A minibinder against a Bacillales arginase

The starting design was a 79-residue minibinder that laid its third and fourth helices, and the loop between them, across a surface made mostly of loops on an arginase from Bacillales. All structures and binding outcomes described here were predicted by computation, and none was measured in an experiment.

Target sequence: MESTADSGISLLNFDGTLQKQASLQTYPAEWIDFSDLSGCRGYCTGESLRKIRSRLRSRKHRRVTLIGPGNYHYVTYVLLSEIRQPFSLVLFDHHTDLAMGDGSPYLSCGSWVSCALETLPLLERVIIIGANVPAAGGAAEWPDKVSVIPERDVRRMTAEMIARTVRALAPGLPLYISVDKDVLGPDHAATDWDQGSMSLRQLLDVIRELKRTRPLAGADICGEMPLGPIDLLSGERLRHLKKNERANKAIVDALLAG

Starting binder sequence: MPEAVRKFFEKHGYKNEKKKEKLINEKAKKYGVDLNDPKILDHFLNMLEESERSGYKDPFSDEDLEEMFLVLKEIAEKQ

Structure prediction before any mutation:
């Protein structure tokens, strides 16, 4: 009989967005509330970071965390900081999140990968999949630790090819998988960031191939369309919420499987 | 509002520069942040550049600036 802790998820509440996705409650689930915090949307103050770290520490479900909107993707840094063994990060993201480079004085949704590389000695490699990378990429500061499989290459690769590439770049260690749904095309997810072109099926197949050969150190999911009061009158915004809910459920199922 | 910030908005084609300048000046006053301090200005410009590169569809709203200035206040207090 499997432990119920292995089948559950942690749901983070910053702004109520995930609470509108009722099918997420079909899992054993734990809500962790951050709706009282300021100084944490997109950019995180030291005070809010300490509170986020403290409240996450006691969570029961550590395998899969739903973060909510991409403005809070930097929470992945906090989750990575809890890992007590060498590991590699596989990041599905339309952006590299390597902004500001070495020495950033703050944590942000655009800089958290740089912060992780700078401060987490157990993080051996970062493999970013699906990013729209300009000719001169942010990986230049960490050429031995960061690899990017850009969006243009992902369009031409099977899930098996992507998984083999990850294995070659980061052999032998547990993987932490972070999924920003902005890596997906607009038919598969809707976020308040520019969308990529990966299909949901391709994403799920890559996750399954990676898990076949590698233990997971953990996983998280972000990328949502936050809804304001006026958005509740919009059929388009409600369709976005439903699309994201379907994608979240599928990704959670793939991450929890086996 | 420092000239470097105006140049940033012009470079990237933002049309609501006057509204954004008003919001930025209000936040700087609200939080006691001196954007003419070269170190603080450099951090603010880096935040603006980070937001531009990330592809966020509606950067620099009142809410976005509020969160940026809470961080800038913290940085200024640690100097």
């Amino acid at each position: 009989m499997e432990s119920t802790a292995d089948s559950g998820i942690s749901l983070l509440n910053f702004d109520g967005t995930l609470q509108k996705q009722a099918s997420l409650q079909t899992y054993p689930a734990e809500w962790i509330d951050f709706s009282d915090l300021s100084g944490c949307r997109g950019y995180c103050t030291g005070e809010s970071l300490r509170k986020i770290r403290s409240r996450l520490r006691s969570r029961k479900h550590r395998r899969v965390t739903l973060i909510g909107p991409g403005n809070y993707h930097y929470v992945t840094y906090v989750l990575l900081s809890e890992i007590r063994q060498p590991f590699s990060l596989v990041l599905f993201d339309h952006h590299t999140d390597l902004a500001m480079g070495d020495g950033s004085p703050y944590l942000s949704c655009g800089s958290w990968v740089s912060c992780a590389l700078e401060t987490l000695p157990l993080l051996e490699r970062v493999i970013i999949i699906g990013a729209n990378v300009p000719a001169a990429g942010g990986a230049a500061e960490w050429p031995d630790k960061v690899s990017v499989i850009p969006e243009r290459d992902v369009r031409r690769m099977t899930a098996e090819m992507i998984a083999r590439t990850v294995r070659a770049l980061a052999p032998g260690l547990p993987l932490y998988i972070s999924v920003d749904k902005d890596v997906l095309g607009p038919d598969h997810a809707a976020t308040d960031w520019d969308q990529g072109s990966m299909s949901l099926r391709q994403l799920l197949d890559v996750i399954r191939e990676l898990k076949r050969t590698r233990p997971l150190a953990g996983a998280d999911i972000c990328g949502e369309m936050p809804l304001g009061p006026i958005d509740l009158l919009s059929g388009e915004r409600l369709r976005h919420l439903k699309k994201n809910e379907r994608a979240n459920k599928a990704i959670v199922d793939a991450l929890l499987a086996g | 509002m420092p000239e470097a910030v105006r140049k940033f908005f012009e470079k990237h084609g933002y049309k609501n520069e006057k509204k954004k300048e008003k919001l930025i000046n209000e936040k700087a006053k609200k939080y006691g942040v001196d954007l003419n301090d070269p170190k603080i200005l450099d951090h603010f410009l880096n935040m603006l550049e980070e937001s531009e590169r990330s592809g966020y569809k509606d950067p620099f709203s009142d809410e976005d600036l509020e969160e940026m200035f809470l961080v800038l206040k913290e940085i200024a207090e640690k100097q």

From helix 3, the binder's Met47 and Ser51 met target Tyr43, while its Glu50 reached target Ser108, Gly110 and Ser111. The binder's loop lay against target Asp192 and Trp193. On helix 4, binder Glu63 and Asp64 formed salt bridges with target Arg41, and binder Glu67 and Glu74 hydrogen-bonded to the target's backbone. Each variant was made from the incumbent, the best design up to that point, and compared with it.

The first variant had aspartate in place of Glu67 and methionine in place of Glu74, and its predicted binding was far weaker. Glu67 had bonded to the backbone of target Gly39, Cys40 and Arg41, and Glu74 to that of target Gly46 and Glu47. Aspartate has a shorter reach, and methionine lacks a carboxylate, but no reliable complex emerged and the two effects could not be separated.

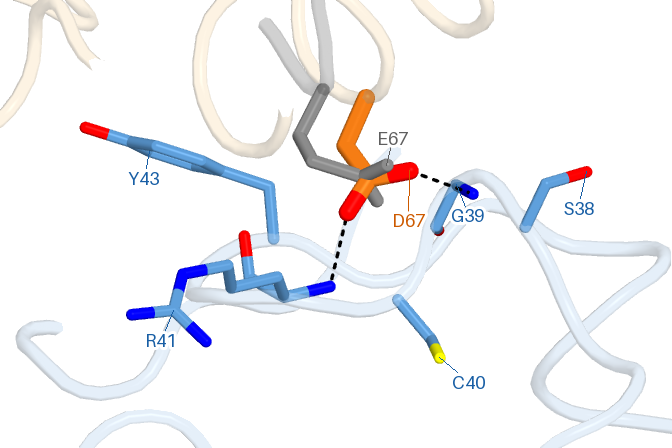
Aspartate in place of binder Glu67 near target Gly39, Cys40 and Arg41, with the old side chain gray, the new one orange and target residues blue. Dashes in these pictures mark polar contacts in a single prediction; the description keeps to bonds found in a majority of the models.

With arginine in place of both Glu67 and Glu74, computed binding went down sharply. The binder could not be placed with confidence. Arginine cannot accept hydrogen bonds from backbone amides as glutamate does, which may have mattered at either site.

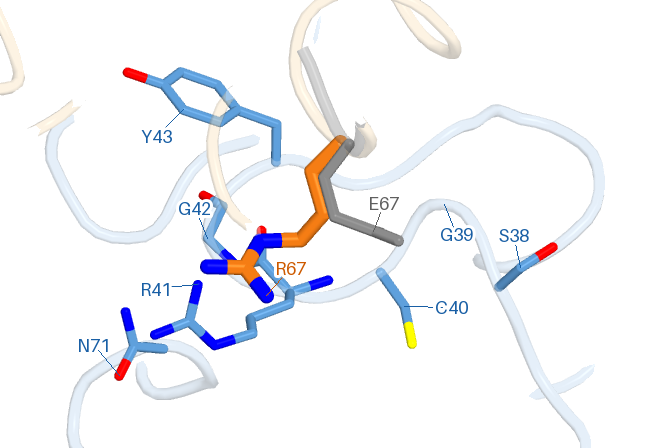
Arginine in place of binder Glu67, laid onto the incumbent's pose near target Gly39, Cys40 and Arg41.

Histidine in place of Glu74, as a single edit, was predicted to weaken binding greatly. Again there was no dependable pose. The glutamate had rested on target Thr45 and bonded to the helical backbone just beyond it, a setting that probably suited a carboxylate. Losing it could have been enough to explain both earlier results.

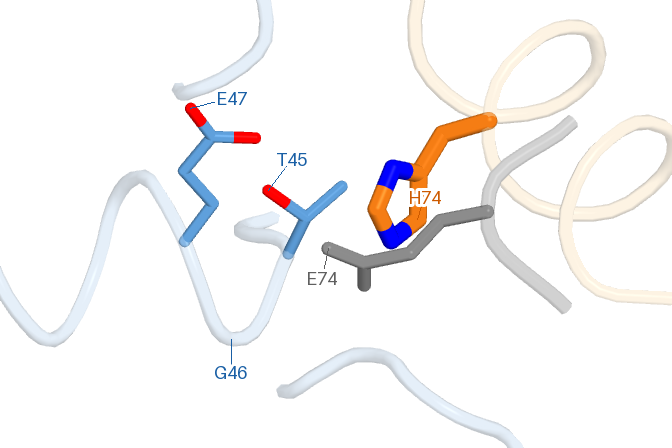
Histidine in place of binder Glu74, beside target Thr45, Gly46 and Glu47.

Glutamate in place of Val71 made predicted affinity fall steeply. The valine had nestled among target Tyr43, Thr45 and Tyr106. The variant's placement was uncertain, but burying a longer, charged side chain there was probably costly.

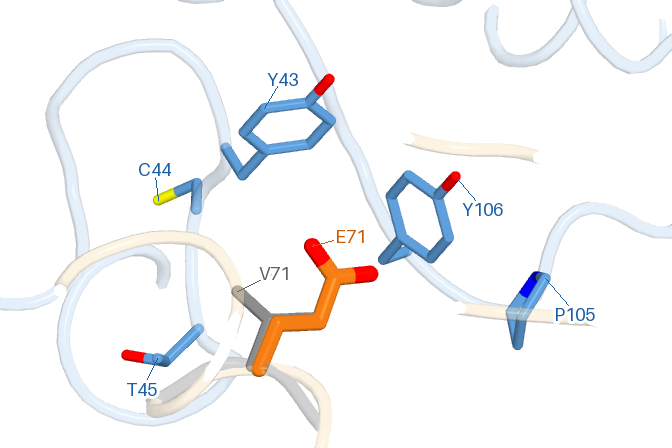
Glutamate in place of binder Val71, overlaid on the incumbent's pose among target Tyr43, Thr45 and Tyr106.

The next variant combined histidine in place of Ser54 with isoleucine in place of Met68, and predicted binding was stronger. At the end of helix 3, the histidine kept serine's backbone hydrogen bond to target His95 and its contact with target Trp193, and added packing against target His95 and Gly110. Isoleucine touched target Tyr43 much as methionine had. The larger ring may have filled spare room, although neither edit was tried alone. Both were carried forward in the new incumbent.

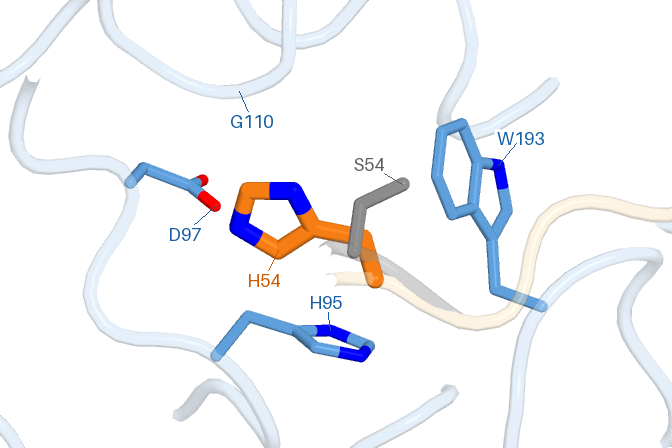
Histidine in place of binder Ser54, with target His95, Asp97, Gly110 and Trp193.

Serine in place of Met47, together with tryptophan in place of Tyr56, sent computed binding far down. The methionine had lain on target Tyr43 and Tyr106, while the tyrosine had bonded to target Arg41 and leaned on target Trp193. Lost hydrophobic contact and crowding in the loop were both plausible causes, and there was no trustworthy pose to distinguish them.

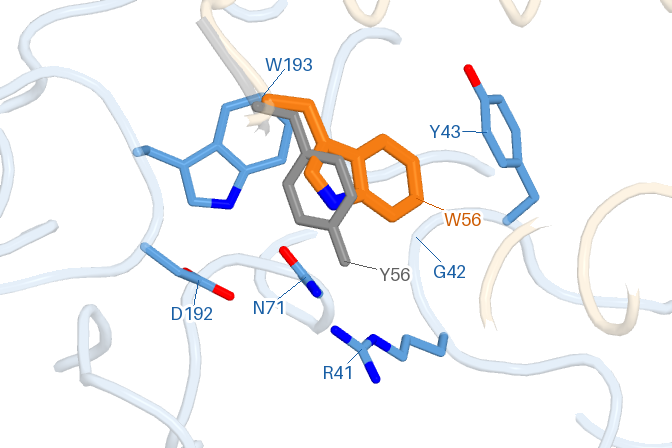
Tryptophan in place of binder Tyr56, near target Arg41, Asp192 and Trp193.

Isoleucine in place of Tyr56 left predicted affinity about the same, and the incumbent stayed. The new side chain still met target Trp193 but gave up the hydrogen bond to target Arg41, while binder His54 traded its bond to target His95 for one to target Asp97. Hydrophobic contact appeared sufficient at this loop position.

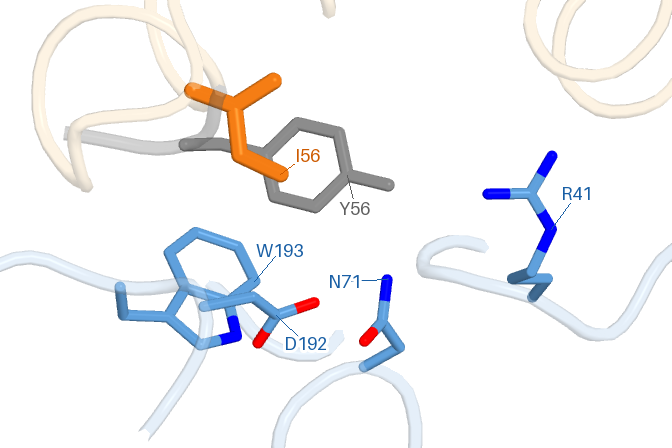
Isoleucine in place of binder Tyr56, with target Arg41 and Trp193.

With serine in place of Glu67, predicted affinity rose greatly. Serine kept hydrogen bonds to the backbone of target Cys40 and Arg41, and rested against target Gly39 instead of bonding to it. Elsewhere, binder Val71 gained contact with target Cys44 and Thr45, and binder Glu50 gained a hydrogen bond to target Tyr43. The smaller side chain may have let helix 4 settle more snugly. This variant became the incumbent.

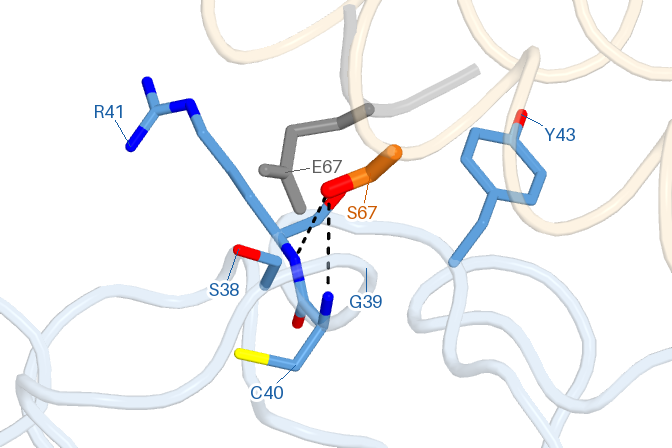
Serine in place of binder Glu67, beside target Gly39, Cys40 and Arg41.

Leucine in place of Ile68 and asparagine in place of Val71 together made little difference to computed binding, and neither was kept. Leucine preserved the contact with target Tyr43. Asparagine lost valine's packing on target Cys44 and Tyr106 but bonded to the backbone of target Gly39, Tyr43 and Thr45. Unlike the glutamate tried earlier, a neutral amide can donate hydrogen bonds, which perhaps paid for its burial.

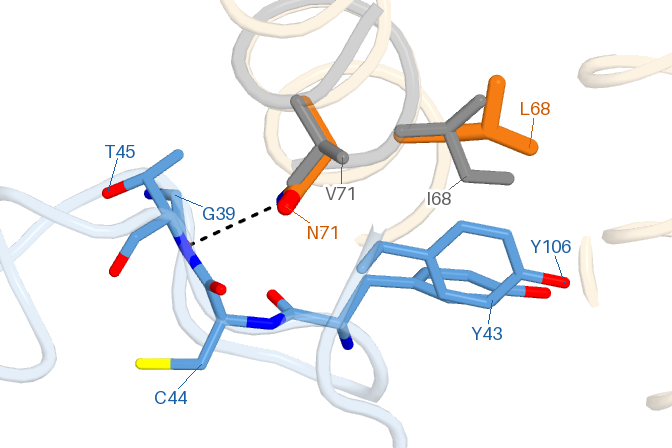
Asparagine in place of binder Val71 and leucine in place of binder Ile68, near target Gly39, Tyr43 and Thr45.

Predicted binding held steady with methionine in place of His43. Both side chains lay against target Pro105, suggesting that this contact did not depend on histidine's particular chemistry. The incumbent was retained.

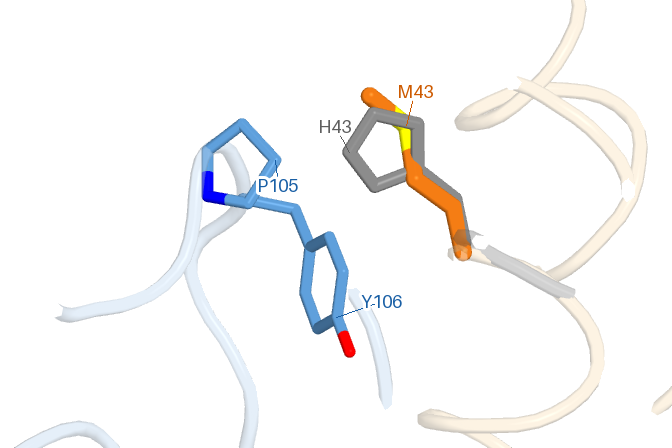
Methionine in place of binder His43, with target Pro105 and Tyr106.

Glutamine in place of Glu63 left computed binding essentially unchanged and was not adopted. In the incumbent, the glutamate only grazed target Arg41, whereas glutamine packed against it. The negative charge seemed to contribute little.

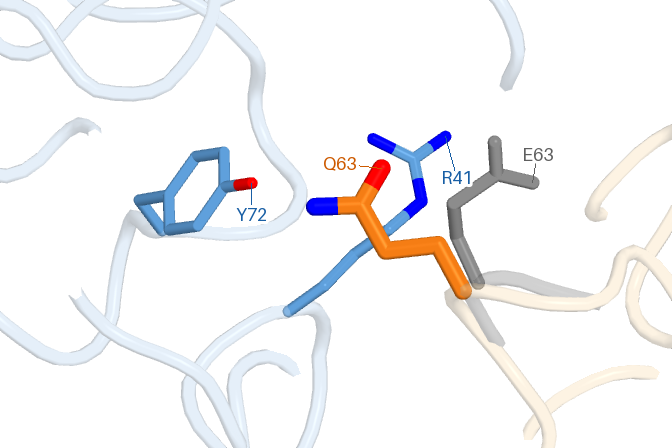
Glutamine in place of binder Glu63, near target Arg41 and Tyr72.

With threonine in place of Ile68, predicted affinity stayed level. Threonine scarcely reached target Tyr43, on which isoleucine had packed, and binder Glu50 lost its bond to that tyrosine. Neither contact appeared essential, though isoleucine remained in the incumbent.

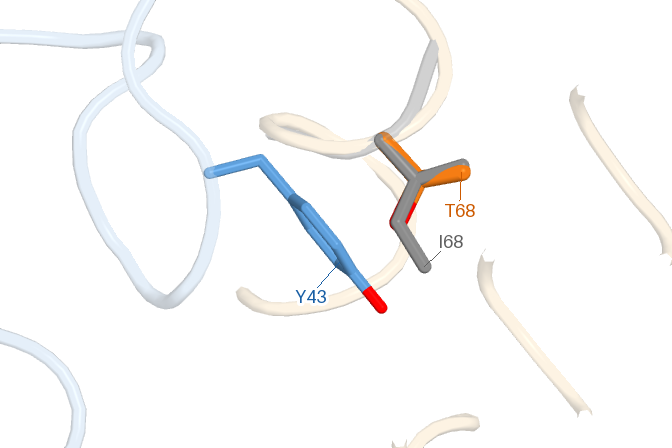
Threonine in place of binder Ile68, beside target Tyr43.

Glutamine in place of Glu50 was predicted to weaken binding. The glutamate had hydrogen-bonded to target Tyr43, Ser108 and Ser111, whereas glutamine merely lay against target Ala99. Binder Arg53 also lost contact with target Met100, and binder His54 with target Gly110. Since the two side chains are similar in size, this cluster of donors probably favored the charged acceptor.

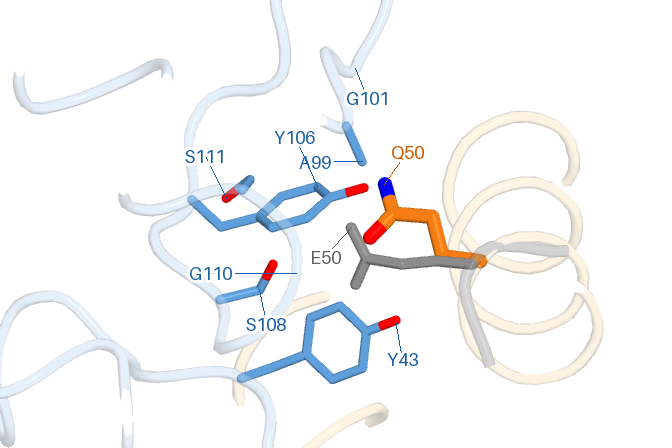
Glutamine in place of binder Glu50, among target Tyr43, Ala99, Ser108 and Ser111.

Aspartate in place of Ser51 made computed binding go up. In the incumbent, the serine only brushed target Tyr43, while aspartate both hydrogen-bonded to it and packed against it. A slightly longer side chain with a strong acceptor likely suited the tyrosine hydroxyl. The edit was carried forward.

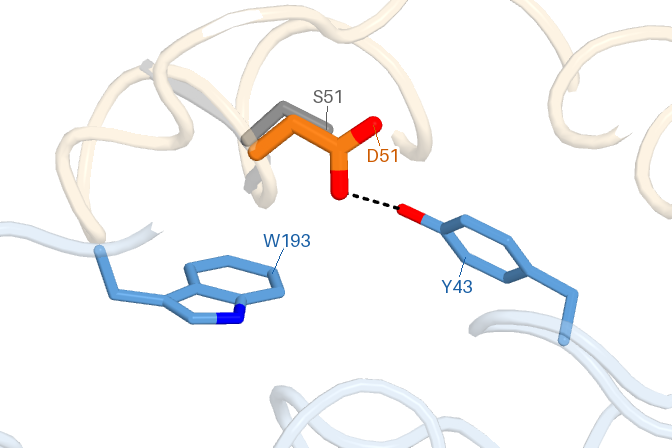
Aspartate in place of binder Ser51, with target Tyr43 and Trp193.

With asparagine in place of Glu74, predicted binding was much weaker. The bonds to the backbone of target Gly46 and Glu47 disappeared, and little contact with target Thr45 remained. On helix 3, binder His43 left target Pro105, and binder Glu50 lost its bonds to target Tyr43 and Ser108. Glutamate's reach and charge may therefore have helped to seat the whole binder.

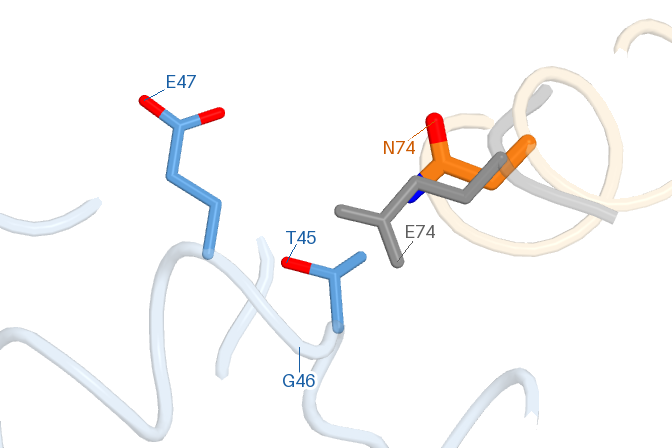
Asparagine in place of binder Glu74, beside target Thr45, Gly46 and Glu47.

Arginine in place of Glu63, paired with valine in place of Ile68, produced no clear change in predicted affinity, and the incumbent stood. Valine maintained the packing on target Tyr43. Arginine lay against target Arg41 as glutamate had, now bringing like charges together. The contacts did not explain why this carried no evident cost.

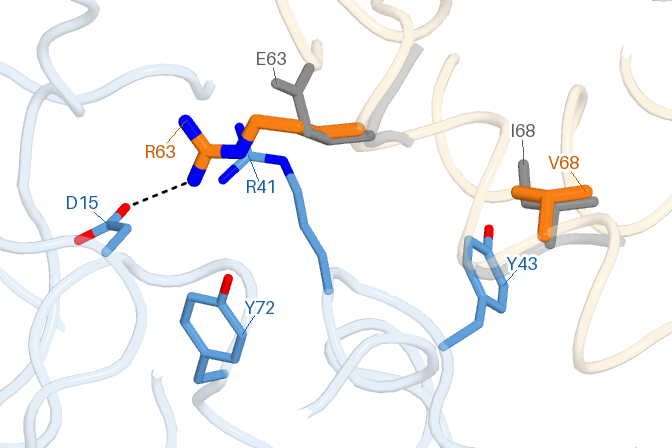
Arginine in place of binder Glu63 and valine in place of binder Ile68, near target Arg41 and Tyr43.

Alanine in place of Ser67 left computed binding about where it was and was not kept. Alanine still fitted against target Gly39 and Arg41 but lacked serine's hydrogen bonds to the target backbone. The earlier gain at this position thus probably owed more to small size than to the hydroxyl.

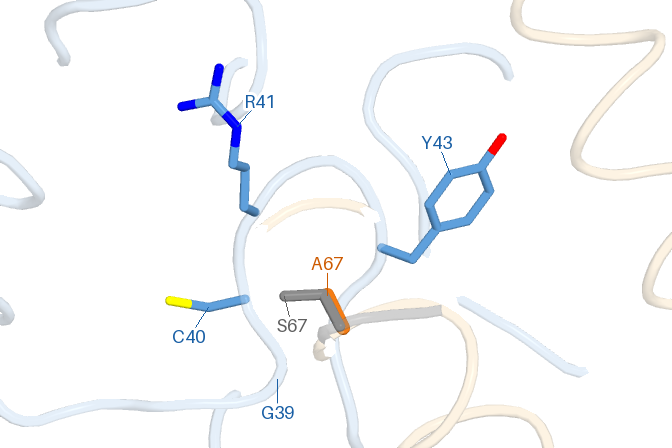
Alanine in place of binder Ser67, with target Gly39, Cys40 and Arg41.

The best design overall carried aspartate in place of Ser51, histidine in place of Ser54, serine in place of Glu67 and isoleucine in place of Met68. Its predicted binding was far stronger than that of the starting design, and its interface was modelled with confidence.

Final binder sequence: MPEAVRKFFEKHGYKNEKKKEKLINEKAKKYGVDLNDPKILDHFLNMLEEDERHGYKDPFSDEDLESIFLVLKEIAEKQ

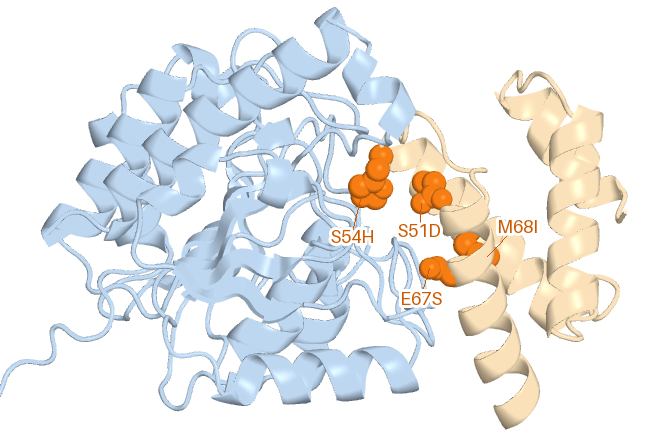
The final complex, with the target pale blue, the binder pale orange and the side chains that differ from the start as orange spheres.

Against this target, the predictions favored a binder with well-placed carboxylates: Glu74 at the backbone of target Gly46 and Glu47, Glu50 at target Ser108 and Ser111, and Asp51 at target Tyr43. They also favored a small residue, serine or alanine, at binder position 67, where helix 4 passed the target loop around Gly39. Histidine at binder position 54, against target His95 and Trp193, was favored jointly with isoleucine at 68. Binder positions 43, 63 and 68 were permissive, position 56 accepted tyrosine or isoleucine, and position 71 accepted valine or, alongside leucine at 68, asparagine. The predictions argued against replacing the binder's Glu74, neutralizing its Glu50, putting glutamate at position 71, or combining serine at 47 with tryptophan at 56.